Side-chain replacements in a minibinder against segregation and condensation protein B

The target is bacterial segregation and condensation protein B.

Target sequence: MKSIEEIKPIVESLIFAAEEPISLRKLTDIIEDANSDLIQEAIAQLKNDYNVHGSSFQIEEIAGGYQFFTKPEYYEWIAKLRKKSGETKLSQAALETLAIIAYKQPILRANLESIRGVQSGQIIRLLMDKDLVKVVGRDESLGHPLLYGTTKKFLEYFGLKDIKDLPQVEELEAP

Starting binder sequence: MTKEEKIVLKELKEVVSKDFPKIAEATTDEEFEKAVELTRDAPNPEAHLRQATLFTKAKYYKYKN

Structure prediction before any mutation:
Amino acid sequence: MKSIEEIKPIVESLIFAAEEPISLRKLTDIIEDANSDLIQEAIAQLKNDYNVHGSSFQIEEIAGGYQFFTKPEYYEWIAKLRKKSGETKLSQAALETLAIIAYKQPILRANLESIRGVQSGQIIRLLMDKDLVKVVGRDESLGHPLLYGTTKKFLEYFGLKDIKDLPQVEELEAP
Amino acid sequence: MTKEEKIVLKELKEVVSKDFPKIAEATTDEEFEKAVELTRDAPNPEAHLRQATLFTKAKYYKYKN
Repeated sequence: MKSIEEIKPIVESLIFAAEEPISLRKLTDIIEDANSDLIQEAIAQLKNDYNVHGSSFQIEEIAGGYQFFTKPEYYEWIAKLRKKSGETKLSQAALETLAIIAYKQPILRANLESIRGVQSGQIIRLLMDKDLVKVVGRDESLGHPLLYGTTKKFLEYFGLKDIKDLPQVEELEAP
Repeated sequence: MTKEEKIVLKELKEVVSKDFPKIAEATTDEEFEKAVELTRDAPNPEAHLRQATLFTKAKYYKYKN
């Protein structure tokens, strides 16, 4: 059985090496002789260590897994590094459509088009090609039209733990 | 508001004003500030800006319909 001190650097290494957020289940599958409770404690201790020691990185829970992020105070320099990359920039129409789907999902195309005031089939296809939107079901009304929603990649793109962490519009209407 | 959140607020106003002028026209400074506050749990300022921008657009469409 591994001690917490043995497990911490292993967990740290796995989170660092992962190309996408790594789940607790996958950590448990990889690290023999450690249960999920021990791994969760290791993550909690790592997060505390980074805060106490003033590290430039932190562990955050994103899209059902764990991932390293730089601390906010370094954003000025990080922004310069990424300013030359335009590969993930969404068009105005795509972001508009994505906002409606994210907050109104599961949503019919017809309802999305009613809100936007324009036909949206091409933009929905674009967002599906980028893996930001997916079919999440079919409505029970006649014709069984497709219902759209967001993906795990959406959570990664926006840095969310879960879709329910999006602030609700009702929260804006408080005083 | 932190220094980093003030930078996110400035960038939010710039992005919305440039790319979505009707939304900018309909959004008060207080509403922009609230959007930044409501999304401050984001793991970094880049994600913070993305979440705040998404929220600002969603709010606009709630009041349009």

All structures and binding outcomes here are computed predictions, with no measurements behind them.

The first variant makes two replacements in the binder, F20L and K57N. Phe20, in a loop, touches target Gln92 and Leu95, and Lys57, in helix 4, touches the same leucine. The variant ranks lower than the starting design, which remains the parent, the best design so far. No reliable bound arrangement emerges. Reduced cover over target Leu95 could be responsible, through either replacement.

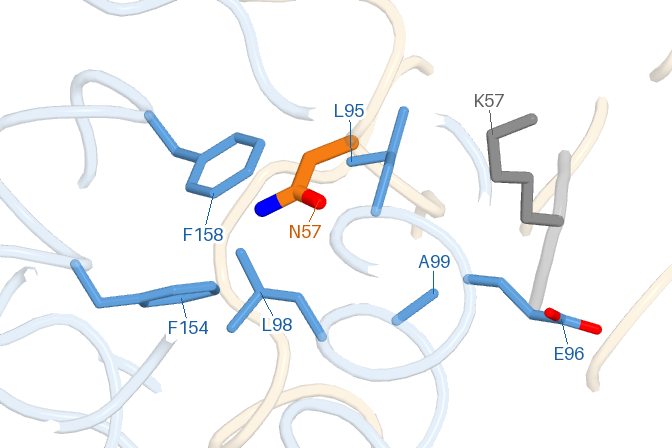
K57N overlaid on the parent's pose, with the old side chain gray, the new one orange and target residues, including Leu95 and Glu96, blue. Each close-up shows one of several predicted models, with close polar atoms joined by dashes; a bond that most other predictions lack is treated as absent in the text.

F20L is next paired with F55N, in helix 4, where Phe55 rests against target Pro167, Val169 and Leu172. This pair is predicted to bind worse and is dropped. Its placement is uncertain. A small polar amide probably suits that nonpolar patch poorly, although F20L may also contribute.

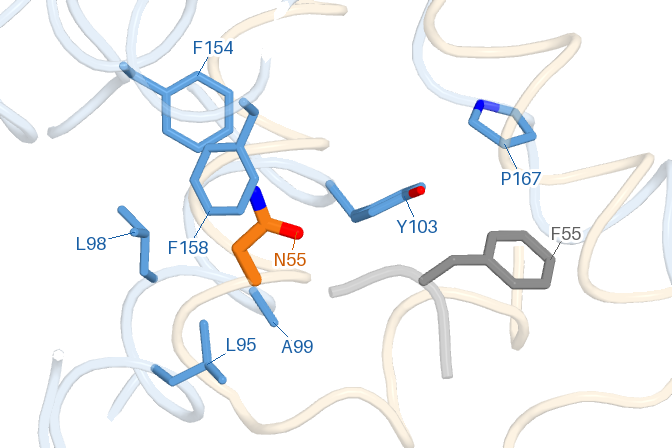
F55N overlaid on the parent's pose, with target residues including Tyr103, Phe158 and Pro167.

K62H replaces a helix 4 lysine that touches target Val169. The variant ranks higher and becomes the parent. His62 keeps that contact, while binder Asp19 loses a backbone hydrogen bond to target Gln92, so the contacts do not explain the gain.

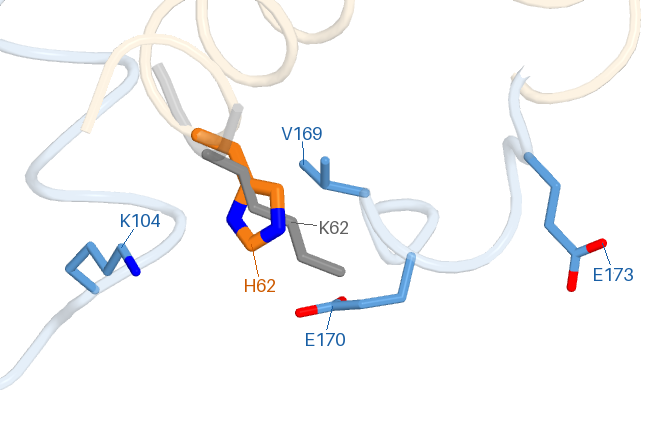
K62H with target Lys104, Val169, Glu170 and Glu173.

In helix 3, K34R changes a lysine lying against target Leu172. The ranking is about level, and the parent stays. Arg34 meets the same leucine, suggesting that either long, positively charged side chain serves here.

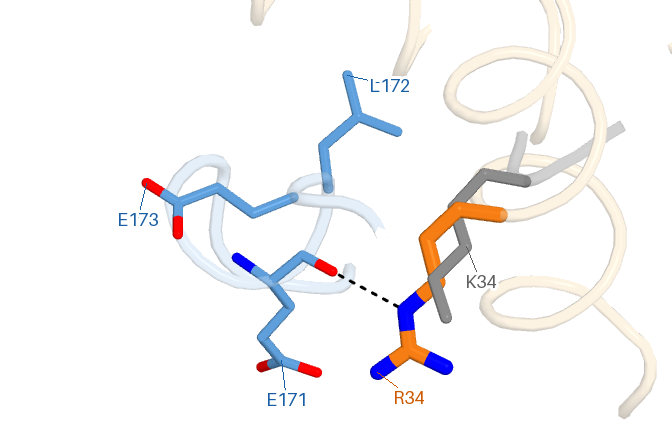
K34R with target Glu171, Leu172 and Glu173.

L38I and L54N alter two binder leucines. Leu38, in helix 3, touches target Pro167 and Leu172, while Leu54, in helix 4, sits among target Ala99, Tyr103, Phe154 and Phe158. The pair is predicted to diminish binding sharply and is discarded. The binder cannot be placed with confidence. Burying an amide in a largely aromatic pocket is a plausible cost, though the altered branching at position 38 may matter too.

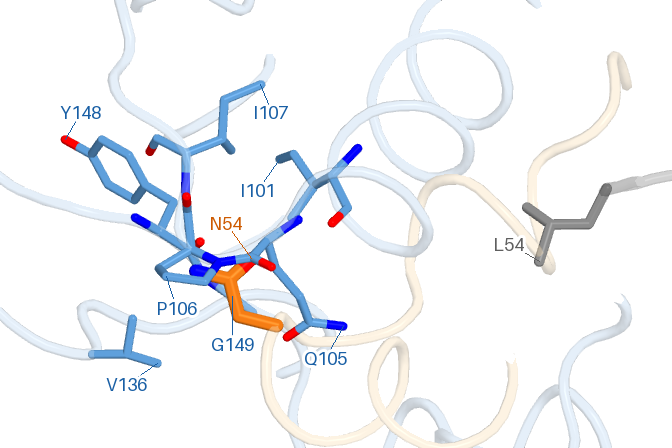
L54N overlaid on the parent's pose, with target residues including Ile101, Gln105 and Tyr148.

E46F replaces a glutamate near the start of helix 4 that lies against target Arg82 and forms a salt bridge with it. This variant ranks far worse, so Glu46 stays. There is no dependable model of the complex, but a bulky, uncharged ring presumably fits beside the arginine less well than a flexible acid.

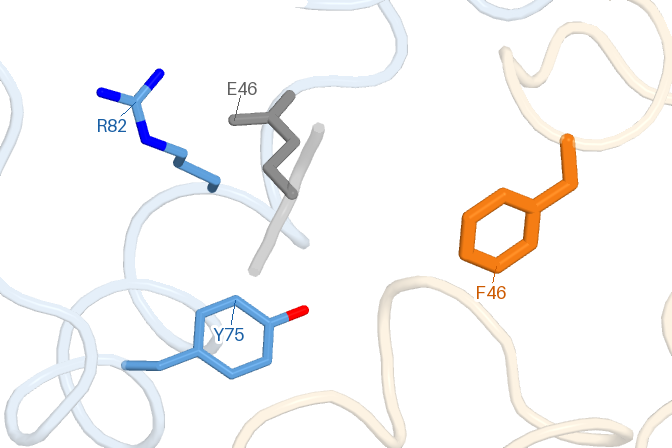
E46F overlaid on the parent's pose, with target Tyr75 and Arg82.

The next variant combines E4Q and F55L. Glu4, in helix 1, touches target Pro72 and Glu73, and Phe55 covers target Pro167, Val169 and Leu172. Together the replacements are predicted to boost binding, and both are carried forward. Leu55 retains all three partners, Gln4 touches target Pro72, and binder Asp19 regains its backbone hydrogen bond. Leucine may fit the patch more easily, or removing a negative charge near target Glu73 may help; the two effects cannot be separated.

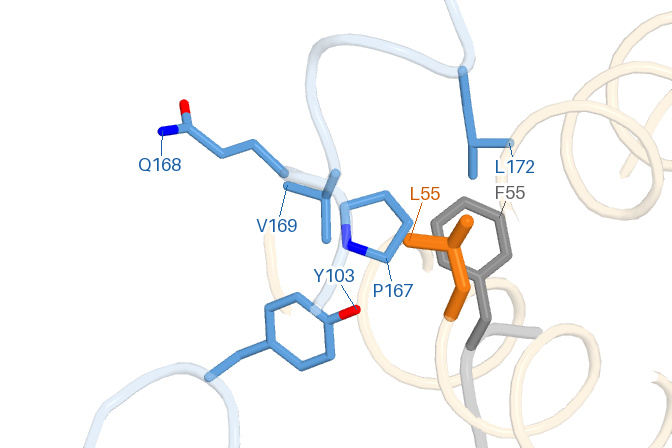
F55L with target residues including Pro167, Val169 and Leu172.

E31K reverses a helix 3 charge close to the like-charged target Glu173, and L54Q accompanies it in the pocket of target Ala99, Tyr103, Phe154 and Phe158. The variant ranks far lower and is set aside. Its binding geometry is unresolved. Since the charge reversal should ease repulsion, the polar glutamine in the pocket is the likelier cause.

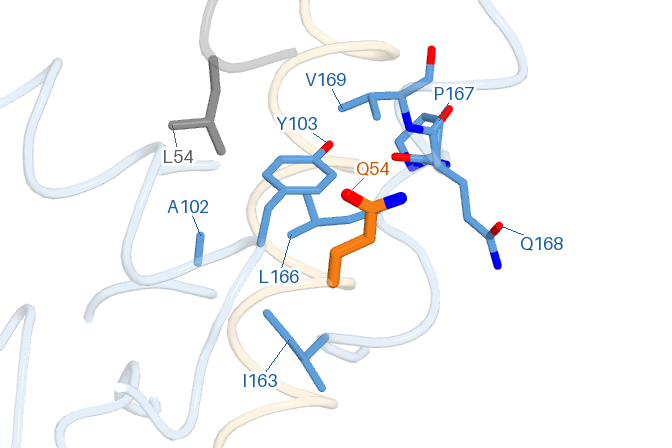
L54Q overlaid on the parent's pose, with target residues including Ala102, Tyr103 and Leu166.

L54M changes the same pocket leucine, this time with L38T, where Leu38 contacts target Pro167, Glu171 and Leu172. Predicted binding is much worse, and both leucines stay. Again no trustworthy pose results. Methionine is nonpolar, so the pocket may select for shape as well, but threonine could equally weaken helix 3 or its packing.

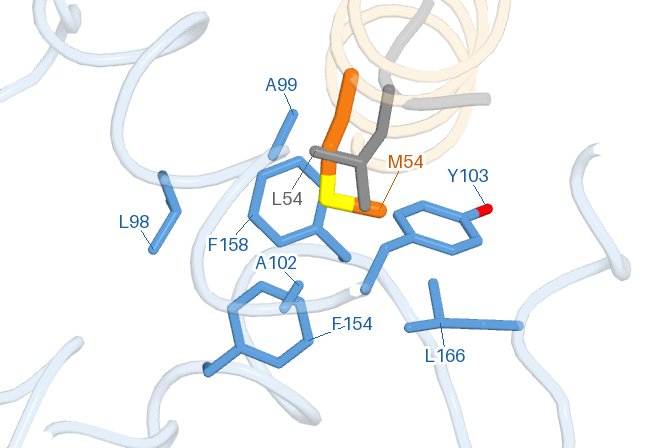
L54M with target residues including Ala99, Tyr103, Phe154 and Phe158.

Q51I and K57L both fall in helix 4. Gln51 hydrogen-bonds to the backbone of target Phe158 and Gly159 and leans on target Phe158 and Leu160, while Lys57 touches target Leu95. The variant ranks better and takes over as parent. Ile51 and Leu57 keep the packing partners, although the glutamine's hydrogen bonds disappear, as does the backbone bond from binder Asp19. Matching nonpolar side chains to nonpolar surfaces apparently outweighs those losses, with each replacement's share unknown.

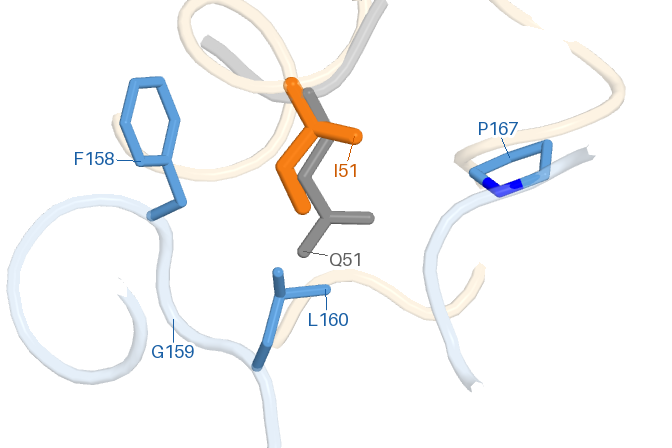
Q51I with target Phe158, Gly159, Leu160 and Pro167.

L57I then changes the branching of the side chain resting on target Leu95. Predicted binding is essentially unchanged, and Leu57 is retained. Ile57 also reaches target Ala99, and binder Ile51 picks up target Leu166, but the extra contacts bring no evident advantage.

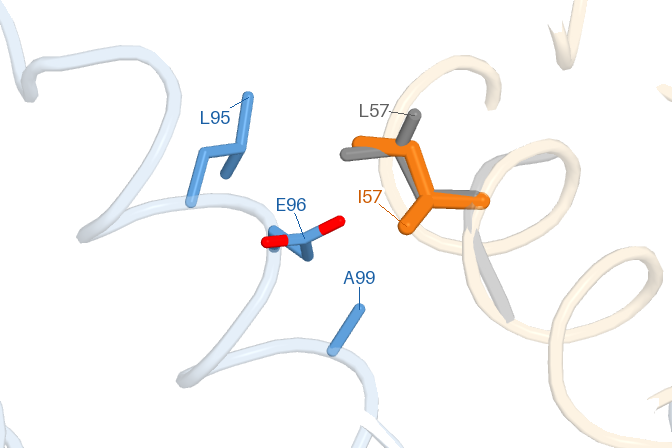
L57I with target Leu95, Glu96 and Ala99.

Toward the end of helix 4, K59Y replaces a lysine touching target Val169 and Leu172, and H62I replaces a histidine that touches target Val169 and hydrogen-bonds to target Glu170. This variant is predicted to bind better and becomes the parent. Tyr59 keeps the lysine's partners and adds target Glu173, while Ile62 shifts to target Tyr103 and Lys104. Binder Glu46, Leu57 and Ala58 also gain packing against target Arg82, Glu96 and Ala99, respectively. The pair may therefore seat the whole helix more snugly.

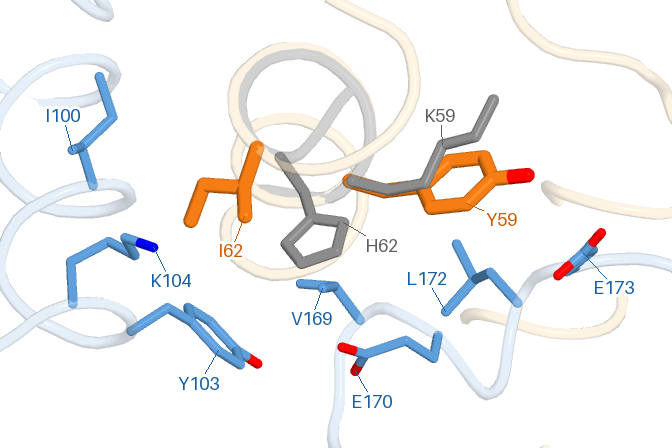
H62I and K59Y with target residues including Tyr103, Lys104, Val169, Leu172 and Glu173.

I51L exchanges the isoleucine on target Phe158 and Leu160 for its isomer. The rank hardly moves, so Ile51 remains. Leu51 meets the same two residues, which suggests that this site tolerates either branching pattern.

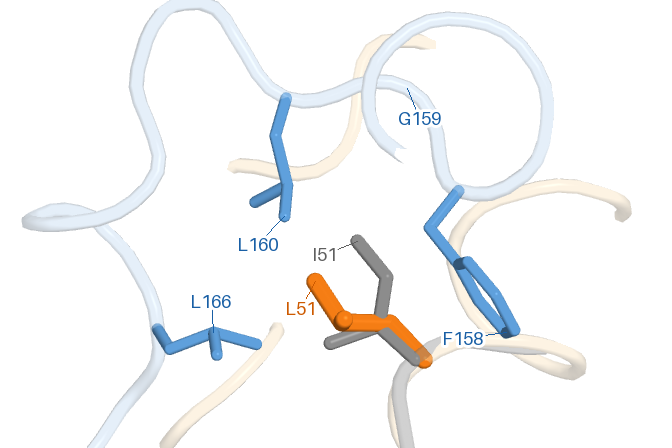
I51L with target Phe158, Gly159, Leu160 and Leu166.

Q4H and L54F come next. Gln4 touches target Pro72 and Glu73 in this parent, and Leu54 still occupies its aromatic pocket. The variant ranks far lower and is not kept. Phe54 reaches target Leu95, Leu98 and Ala102 but leaves Tyr103, and binder Ala58 loses target Ala99. His4 keeps only target Pro72, while binder Lys3 gains a salt bridge to target Glu76. The larger ring may wedge helix 4 out of position, though His4 could share the blame.

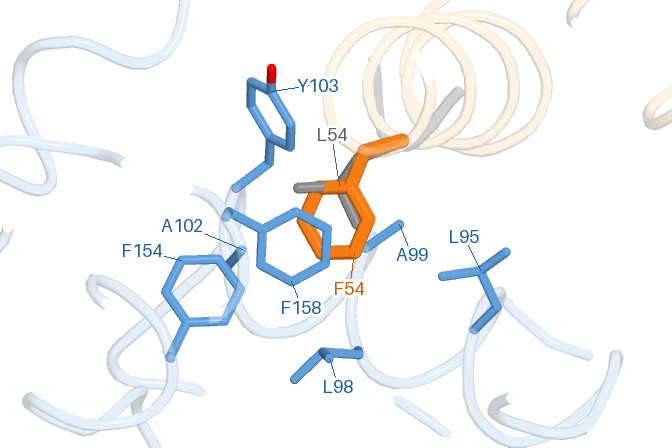
L54F with target residues including Leu95, Leu98, Ala99, Ala102 and Tyr103.

E46Y replaces the glutamate that now rests against target Tyr75 and Arg82, without a salt bridge. The replacement is predicted to diminish binding greatly, and the parent stands. No convincing bound structure is found. Both aromatic replacements fare badly, whether or not the parent shows the salt bridge, so ring bulk may matter as well as lost charge.

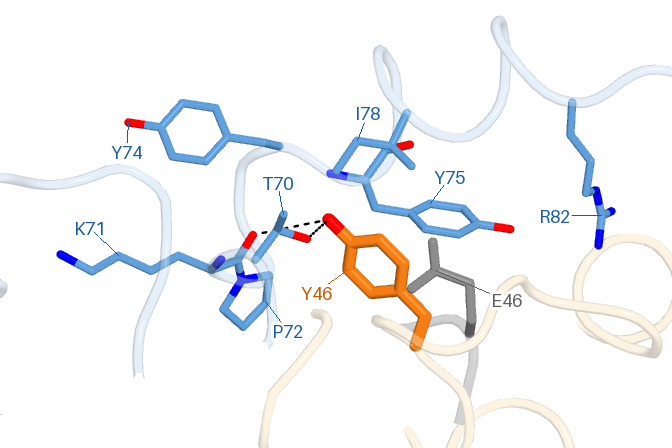
E46Y overlaid on the parent's pose, with target residues including Tyr75, Ile78 and Arg82.

L54F, at the pocket leucine, is also combined with Y61F. Tyr61, in helix 4, hydrogen-bonds to target Glu96 and lies against it and target Ile100 and Ile115. This variant ranks much worse and is dropped. Phe54 adds target Leu98, Ala102 and Leu166 to the leucine's partners, but Phe61, lacking the hydroxyl, keeps only its packing with target Glu96. Binder Phe20 and Leu57 lose that glutamate, and binder Ala58 again loses target Ala99. The recurrence hints at crowding by Phe54, although the missing hydrogen bond may add to the cost.

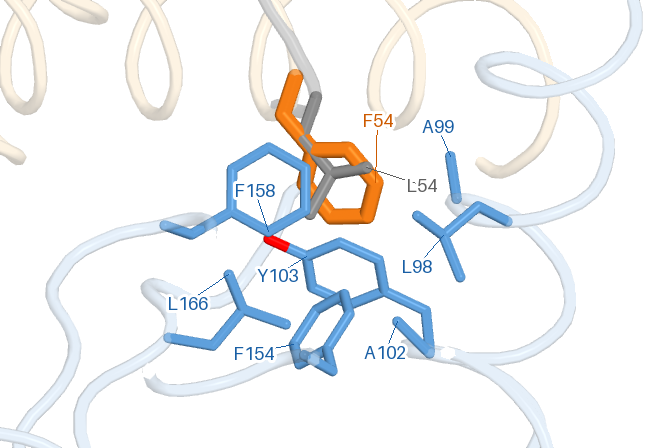
L54F with target residues including Leu98, Ala102, Tyr103 and Leu166.

The best design overall carries E4Q, Q51I, F55L, K57L, K59Y and K62I, the last by way of histidine. It ranks far higher than the starting design, and its interface is predicted with confidence.

Final binder sequence: MTKQEKIVLKELKEVVSKDFPKIAEATTDEEFEKAVELTRDAPNPEAHLRIATLLTLAYYYIYKN

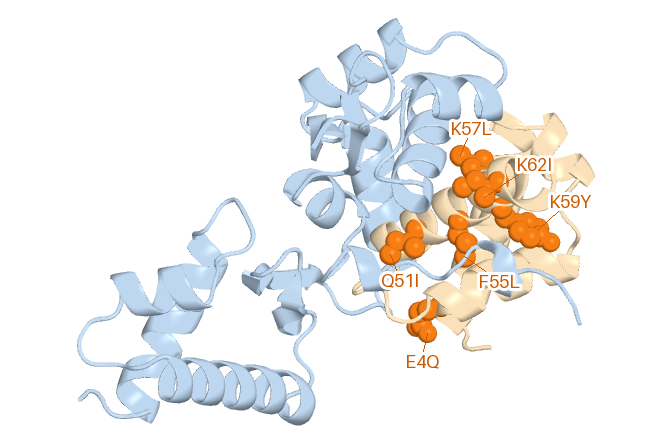
The final complex, with the target pale blue, the binder pale orange and side chains that differ from the start as orange spheres.

The predictions favor a binder whose helix 4 presents a mostly nonpolar face. At its center is Leu54, among target Ala99, Tyr103, Phe154 and Phe158. Around it, the binder does well with isoleucine or leucine at 51 and 57, leucine at 55, and tyrosine at 59 paired with isoleucine at 62. The favored designs also keep Tyr61 bonded to target Glu96, Glu46 beside target Arg82, Leu38 on target Pro167 and Leu172, and Phe20 on target Leu95. Binder position 34 accepts lysine or arginine, and position 4 accommodates glutamine.

The predictions argue most directly against an aromatic ring at binder position 46. They also discourage asparagine at 55 or 57 and polar, more flexible or larger side chains at 54, although each of these is seen only alongside a second replacement.